Mutations in a nanobody designed against a Wolfebacteria protein

A loop glutamine, surrounded by CDR3 of the starting nanobody, was the most distinctive residue of the target site. The target was a pyridoxamine 5'-phosphate oxidase N-terminal domain-containing protein from Candidatus Wolfebacteria. All structures and binding effects here were model predictions, and experiments might show otherwise.

Target sequence: MNLTEKQKELLNRRKVVALATASKDADPQVTFVEINLVEDDDLVFTDNQMTTARNNILENGKVVLMAFEQDYGYCLKLFGTAQYHTGGERFEYVKHLADNEGFSPRAAVVITIEHVIEFS

Starting binder: EVQLVESGGGLVQAGDSLRLSCTASGRTRSTYTMAWFRQAPGKEREFVSVIRRAVGITDYADSVRGRFSISADSAKNTVYLQMNSLKPEDTAVYYCAVTLNTEWEYVRNREEYLHWGQGTQVTVSS

Predicted complex (target, then binder):
Amino acid sequence: MNLTEKQKELLNRRKVVALATASKDADPQVTFVEINLVEDDDLVFTDNQMTTARNNILENGKVVLMAFEQDYGYCLKLFGTAQYHTGGERFEYVKHLADNEGFSPRAAVVITIEHVIEFS
Amino acid sequence: EVQLVESGGGLVQAGDSLRLSCTASGRTRSTYTMAWFRQAPGKEREFVSVIRRAVGITDYADSVRGRFSISADSAKNTVYLQMNSLKPEDTAVYYCAVTLNTEWEYVRNREEYLHWGQGTQVTVSS
């Protein structure tokens, strides 16, 4: 599913977003992630030190991301599937990000966007 | 590389205040979680306080809650620990540290911290 230009603009500006994951037993987890790349139909962020969220993604890839304007006048909820890449092009991309200097990225997490809900 | 430098330690009397500073240099990120730990002679390094700089959320060890206050100045890449009503049992080397783990339930664990400062000595006499 392709993101609109307005949706991409918000995600590029509000880089730190909420990430919801769940275990196979539906134990929920919410944390914050920093988006490293916004494409038409997917997002990429880095796993440097995720714990429960990483375990959930490895068990099942179902995720929800939420971003919003500072004044909450525009909110975006993204439903998707996360894939955990420990090699390949997306992993090489995050390994070489200046923002990851001084840390050892374990993976690129790639979220394929399946459904988008907008609020305003 | 991220480098952390603590300052502000010293010798004070019980009941006094001190303000510790930790300045981060090199490539830094707003998503860092920064913490203070301390190590008294003969003891393990223990959690004191933590701040998630991007949102200003804080936590404290029970032994310092109400007396210590952690804050950040993002313009200077600096985190402060204001220590009031100091007690002799607060005597320790205080360390600043950084983690990228954003899952709040893990931020008290010293094993989550990848970069540490050299420490600054705080000595509280009775």

Numbering is sequential along each chain, without an antibody scheme. The glutamine, target Gln49, lay between an aromatic patch at target Phe103 and a helix beginning just after target Thr51. Each variant was built on, and compared with, the best design so far, called the parent sequence. Its mutations were kept only if it improved on that parent.

The predicted binding change for Thr99→Leu, Leu100→Phe and Asn101→Gln was a decrease. Binder Thr99, Leu100 and Asn101 had all hydrogen-bonded to target Gln49, and the variant could not be placed reliably. Losing a hydroxyl while enlarging two neighbours may have disturbed the fit around the glutamine.

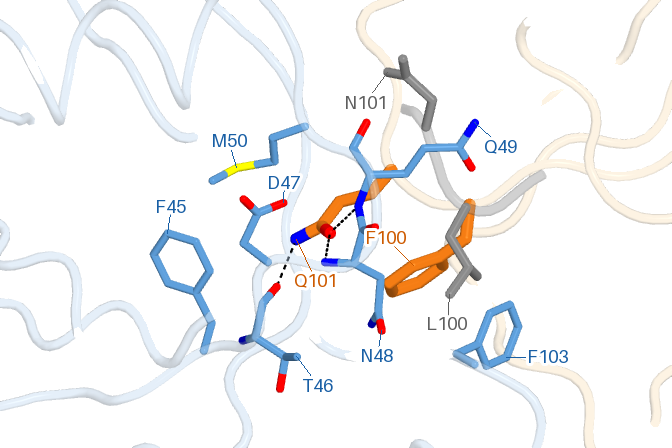
Asn101→Gln and Leu100→Phe near target Asn48, Gln49 and Phe103, with old side chains gray, new ones orange and target residues blue. Dashes in these pictures mark polar contacts in a single prediction; only those that persist from model to model count as bonds in the text.

Arg29→Lys, Asn101→Leu and Glu103→Tyr were modelled as a severe impairment, with no dependable pose. Binder Arg29 had formed a salt bridge with target Glu34, and binder Glu103 had hydrogen-bonded to the backbone of target Thr51, Thr52 and Ala53. A carboxylate suits the exposed amides at the start of a helix, where tyrosine probably fitted poorly.

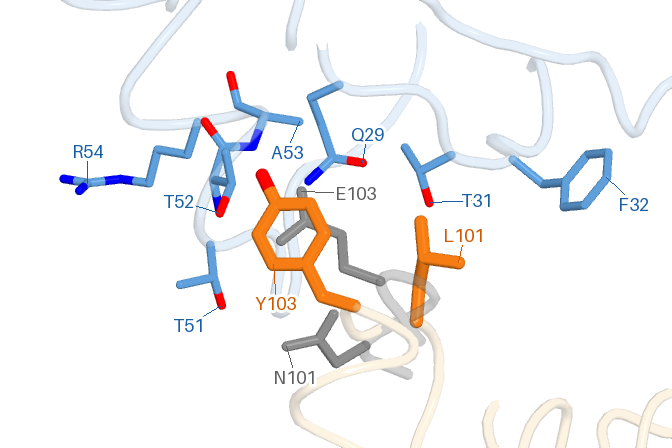
Glu103→Tyr and Asn101→Leu, overlaid on the parent pose, near target Thr31, Thr51 and Thr52.

For Leu100→Val, Thr102→Arg and Tyr106→Met, the computed verdict was a large loss. Binder Thr102 had hydrogen-bonded to the target strand at Thr31 and Phe32, and binder Tyr106 to target Thr52. Arginine may have been too long to sit against the strand, although the new contacts were unresolved.

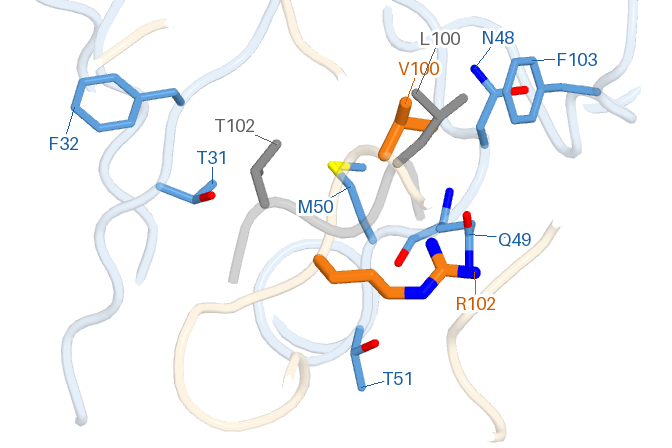
Thr102→Arg and Leu100→Val, overlaid on the parent pose, near target Thr31, Phe32 and Gln49.

With Thr99→Asp, Leu100→Lys and Thr102→Lys, predicted binding decreased sharply. Three charges replaced neutral interface residues, including binder Leu100, which had rested against target Asn48, Gln49 and Phe103. No reliable complex emerged, plausibly because burying unpaired charges is costly.

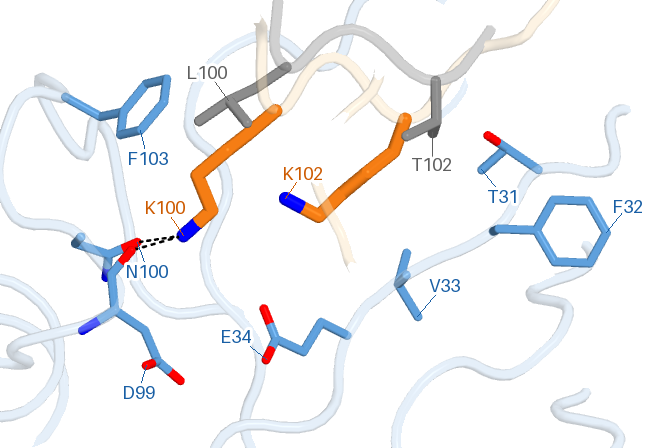
Leu100→Lys and Thr102→Lys with target Thr31, Phe32, Glu34 and Phe103.

Tyr32→Phe, Glu103→Gly and Leu114→His were predicted to impair binding greatly. Glycine removed the carboxylate that had met the target helix, and histidine replaced a leucine lying against target Gln49 and Phe103. Either could have contributed, but the variant's placement was uncertain.

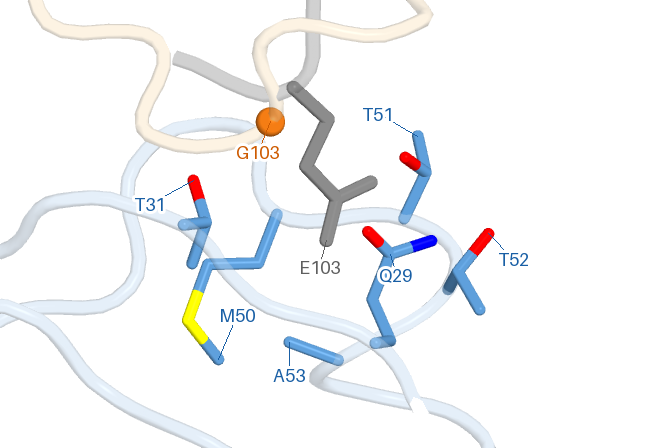
Glu103→Gly with target Thr51, Thr52 and Ala53.

For Tyr32→Val, Leu100→Met and Asn101→Leu, the computed verdict was a gain, and all three entered the parent sequence. Binder Val32 still touched target Phe103, and binder Met100 kept leucine's partners, perhaps fitting them better through its flexibility. Binder Leu101 made only a backbone hydrogen bond to target Gln49. Binder Arg52 and Glu103 gained hydrogen bonds while binder Thr102 and Tyr106 lost some, so the contacts gave no clear explanation.

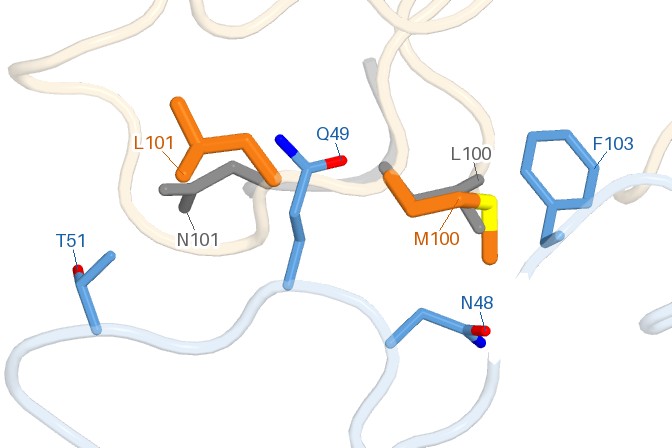
Leu100→Met and Asn101→Leu with target Asn48, Gln49, Thr51 and Phe103.

The predicted change for Arg29→Lys, Tyr106→Arg and Leu114→Phe was a large decrease in binding. Binder Arg29 had linked target Glu34 and Asn100, and binder Tyr106 had covered target Thr51. Lysine offers fewer hydrogen-bond donors than arginine, but without a trustworthy pose the cause stayed open.

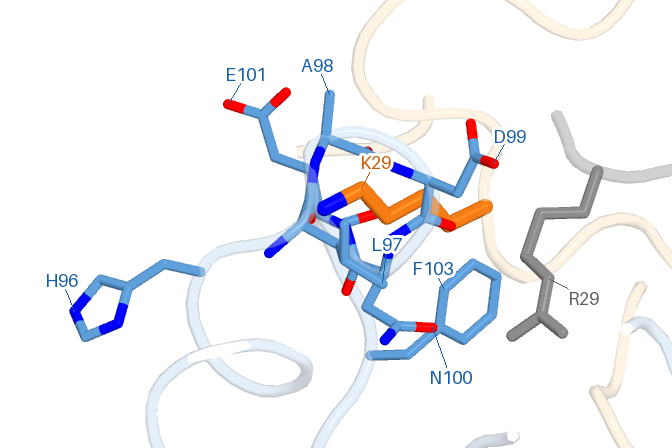
Arg29→Lys, overlaid on the parent pose, near target Asp99 and Asn100.

Leu101→Asn, Glu103→Asp and Arg108→Lys were modelled as a major impairment, leaving the binder's position undefined. Binder Arg108 had made no lasting target contact, and binder Asn101 restored a starting residue. The shorter aspartate may have reached the target helix less well, though its effect was not isolated.

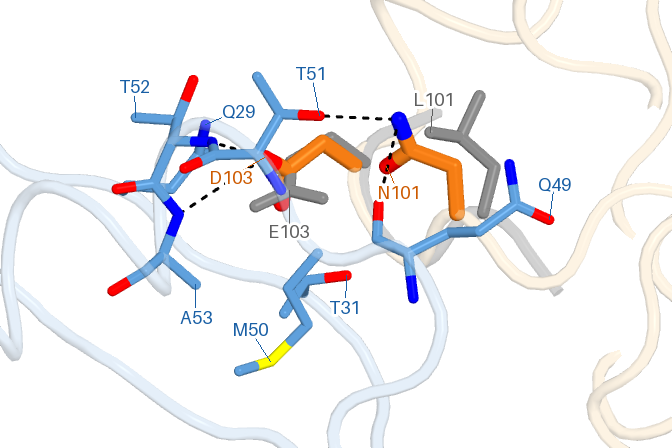
Glu103→Asp and Leu101→Asn with target Gln49, Thr51, Thr52 and Ala53.

For Ser30→Gly, Glu103→Val and Leu114→Lys, the computed verdict was a heavy loss, with no credible pose. Binder Ser30 had only grazed target Val16 and Glu34. Likelier causes were valine's inability to accept the helix's hydrogen bonds through its side chain, and the charge introduced beside target Phe103.

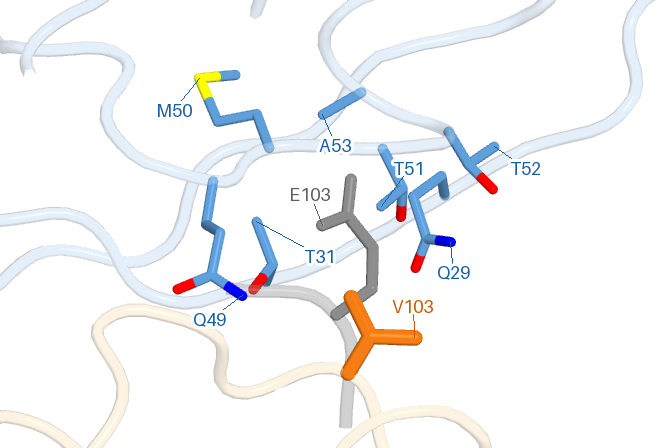
Glu103→Val, overlaid on the parent pose, near target Thr51, Thr52 and Ala53.

With Arg29→Asn, Glu103→Asn and Tyr106→Phe, predicted binding decreased steeply. The long, charged side chains that had reached target Glu34 and the start of the helix both became short and neutral. Both contacts may have suffered, but the complex could not be modelled confidently.

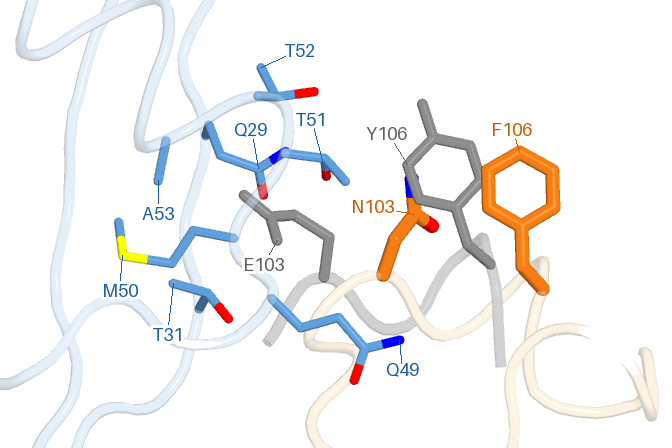
Glu103→Asn and Tyr106→Phe with target Met50, Thr51 and Thr52.

Arg52→His, Met100→Leu and Glu103→Asp were a probable wash in the predictions and were not retained. Binder His52 only brushed target Val16 and Phe32, while binder Leu100 kept methionine's contacts. Binder Asp103 hydrogen-bonded to target Thr51 and Thr52 but no longer to Ala53. Aspartate could therefore serve in this combination, suggesting that its length alone did not explain the earlier loss.

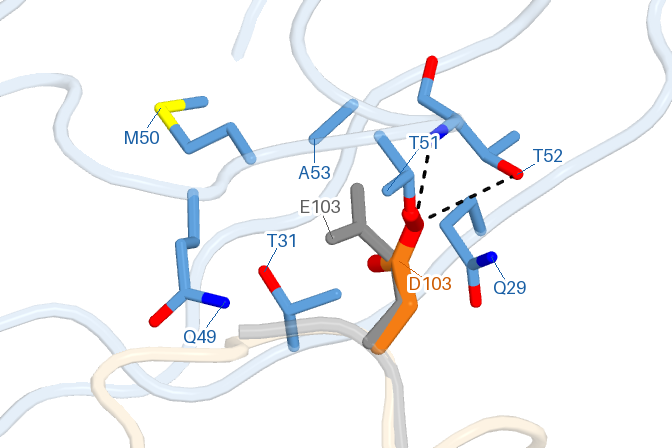
Glu103→Asp with target Thr51, Thr52 and Ala53.

For Ala54→Ser, Leu101→Ile and Glu112→Gln, the computed verdict was neutral, and the parent sequence stood. Binder Ser54 still touched target Val16, and binder Ile101 traded a backbone bond to target Gln49 for contact with target Thr51. Binder Gln112 preserved the hydrogen bonds to target Gln49, which apparently needed no charge.

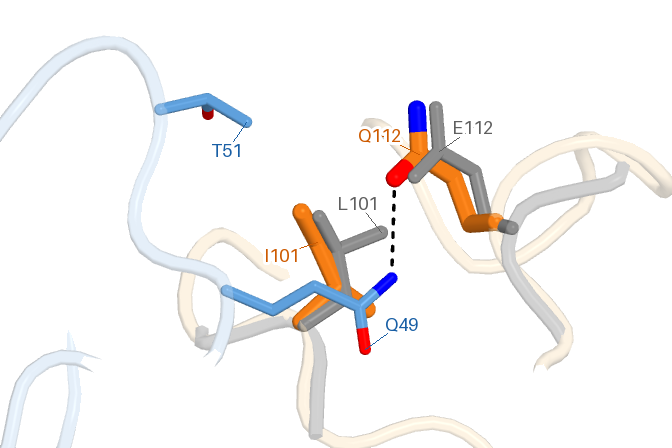
Leu101→Ile and Glu112→Gln with target Gln49 and Thr51.

The predicted binding change for Ile57→Tyr, Tyr106→Trp and His115→Tyr was a large decrease. Binder His115 had hydrogen-bonded to the backbone of target Gly102 and leaned on target Phe103, whereas binder Ile57 had lacked a steady partner. All three replacements added bulk, so crowding was possible, but no reliable structure confirmed it.

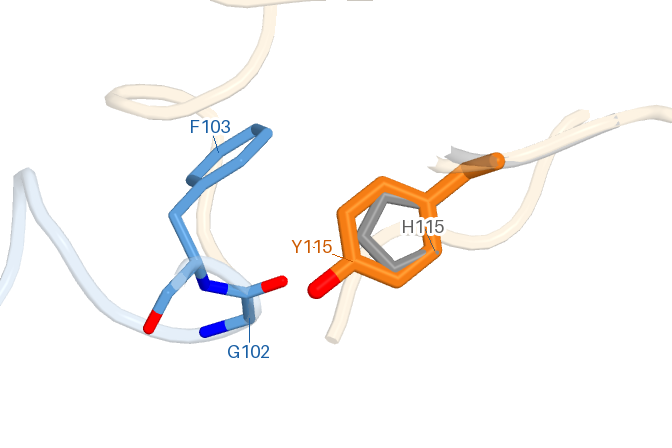
His115→Tyr, overlaid on the parent pose, near target Gly102 and Phe103.

Val32→Tyr, Arg52→Leu and Leu101→Asn were a predicted improvement and were carried into the parent sequence. Binder Tyr32 lay against target Phe103, and binder Asn101 recovered its hydrogen bonds to target Thr51 and the Gln49 backbone. Neighbouring binder Thr102 regained bonds to target Thr31 and Phe32. Binder Leu52 lost arginine's bond to the backbone of target Phe32 but still touched that residue, whose ring may suit a nonpolar partner.

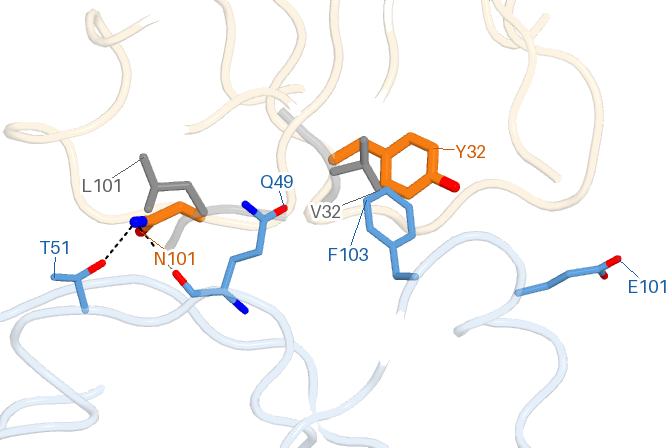
Leu101→Asn and Val32→Tyr with target Gln49, Thr51 and Phe103.

For Thr99→Ala, Thr102→Gln and Glu103→Phe, the computed verdict was a large loss. These binder residues had hydrogen-bonded to target Gln49, the strand and the helix, respectively. No dependable pose remained, probably because three polar attachments were altered together.

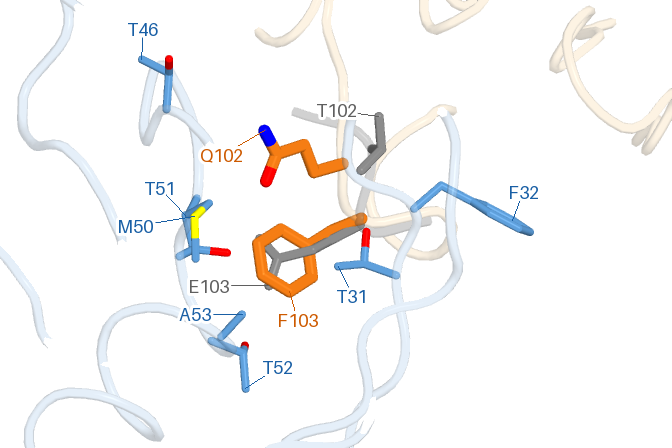
Glu103→Phe and Thr102→Gln with target Thr31, Phe32, Thr51 and Thr52.

With Ala54→Val, Glu105→Pro and Leu114→Phe, predicted binding decreased. Binder Val54 still touched target Val16, and binder Phe114 lay against target Gln49 and Phe103 as leucine had, but binder Pro105 gave up a hydrogen bond to target Gln29. Binder Thr102 also lost its backbone bond to target Thr31, and binder Asn101 its packing against target Gln49, suggesting that CDR3 had shifted, perhaps because of the rigid proline.

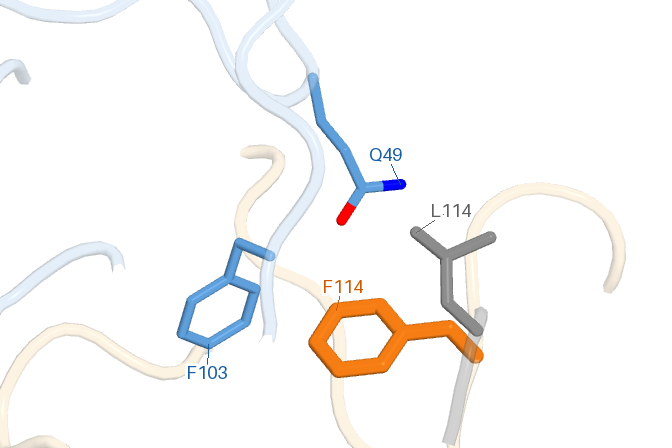
Leu114→Phe with target Gln49 and Phe103.

The best design overall, the Val32→Tyr, Arg52→Leu and Leu101→Asn variant, differed from the start only by Arg52→Leu and Leu100→Met. It was predicted to bind far better than the starting binder, with moderate confidence in its interface. Neither mutation was tested alone.

Final binder: EVQLVESGGGLVQAGDSLRLSCTASGRTRSTYTMAWFRQAPGKEREFVSVILRAVGITDYADSVRGRFSISADSAKNTVYLQMNSLKPEDTAVYYCAVTMNTEWEYVRNREEYLHWGQGTQVTVSS

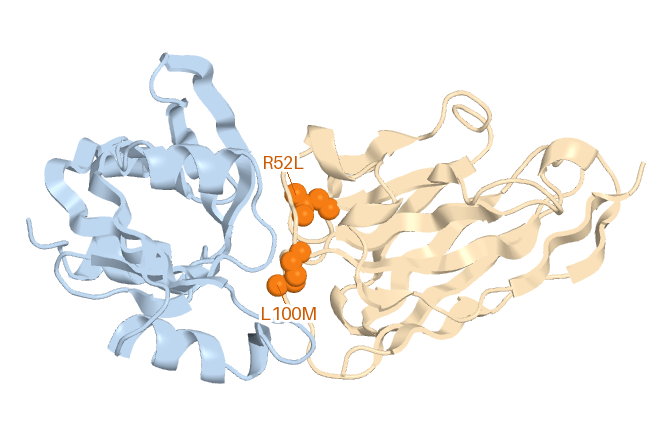
The final complex, with the target pale blue, the binder pale orange and side chains that differ from the start as orange spheres.

The predictions favored a polar CDR3 core: binder Thr99 and Asn101 at target Gln49, a small threonine at binder position 102 against the strand, and an acid at binder position 103 facing the helix. Glutamate served there, while aspartate was tolerated in only one of two combinations. Around this core, they favored nonpolar packing, with binder Met100, Tyr32 and Leu114 on target Phe103 and binder Leu52 on target Phe32. Changes to avoid, all judged in combination, were uncharged residues at binder position 103, long side chains at 102, lysine at 100 or 114, proline at 105, and replacement of binder Arg29, Thr99, Tyr106 or His115.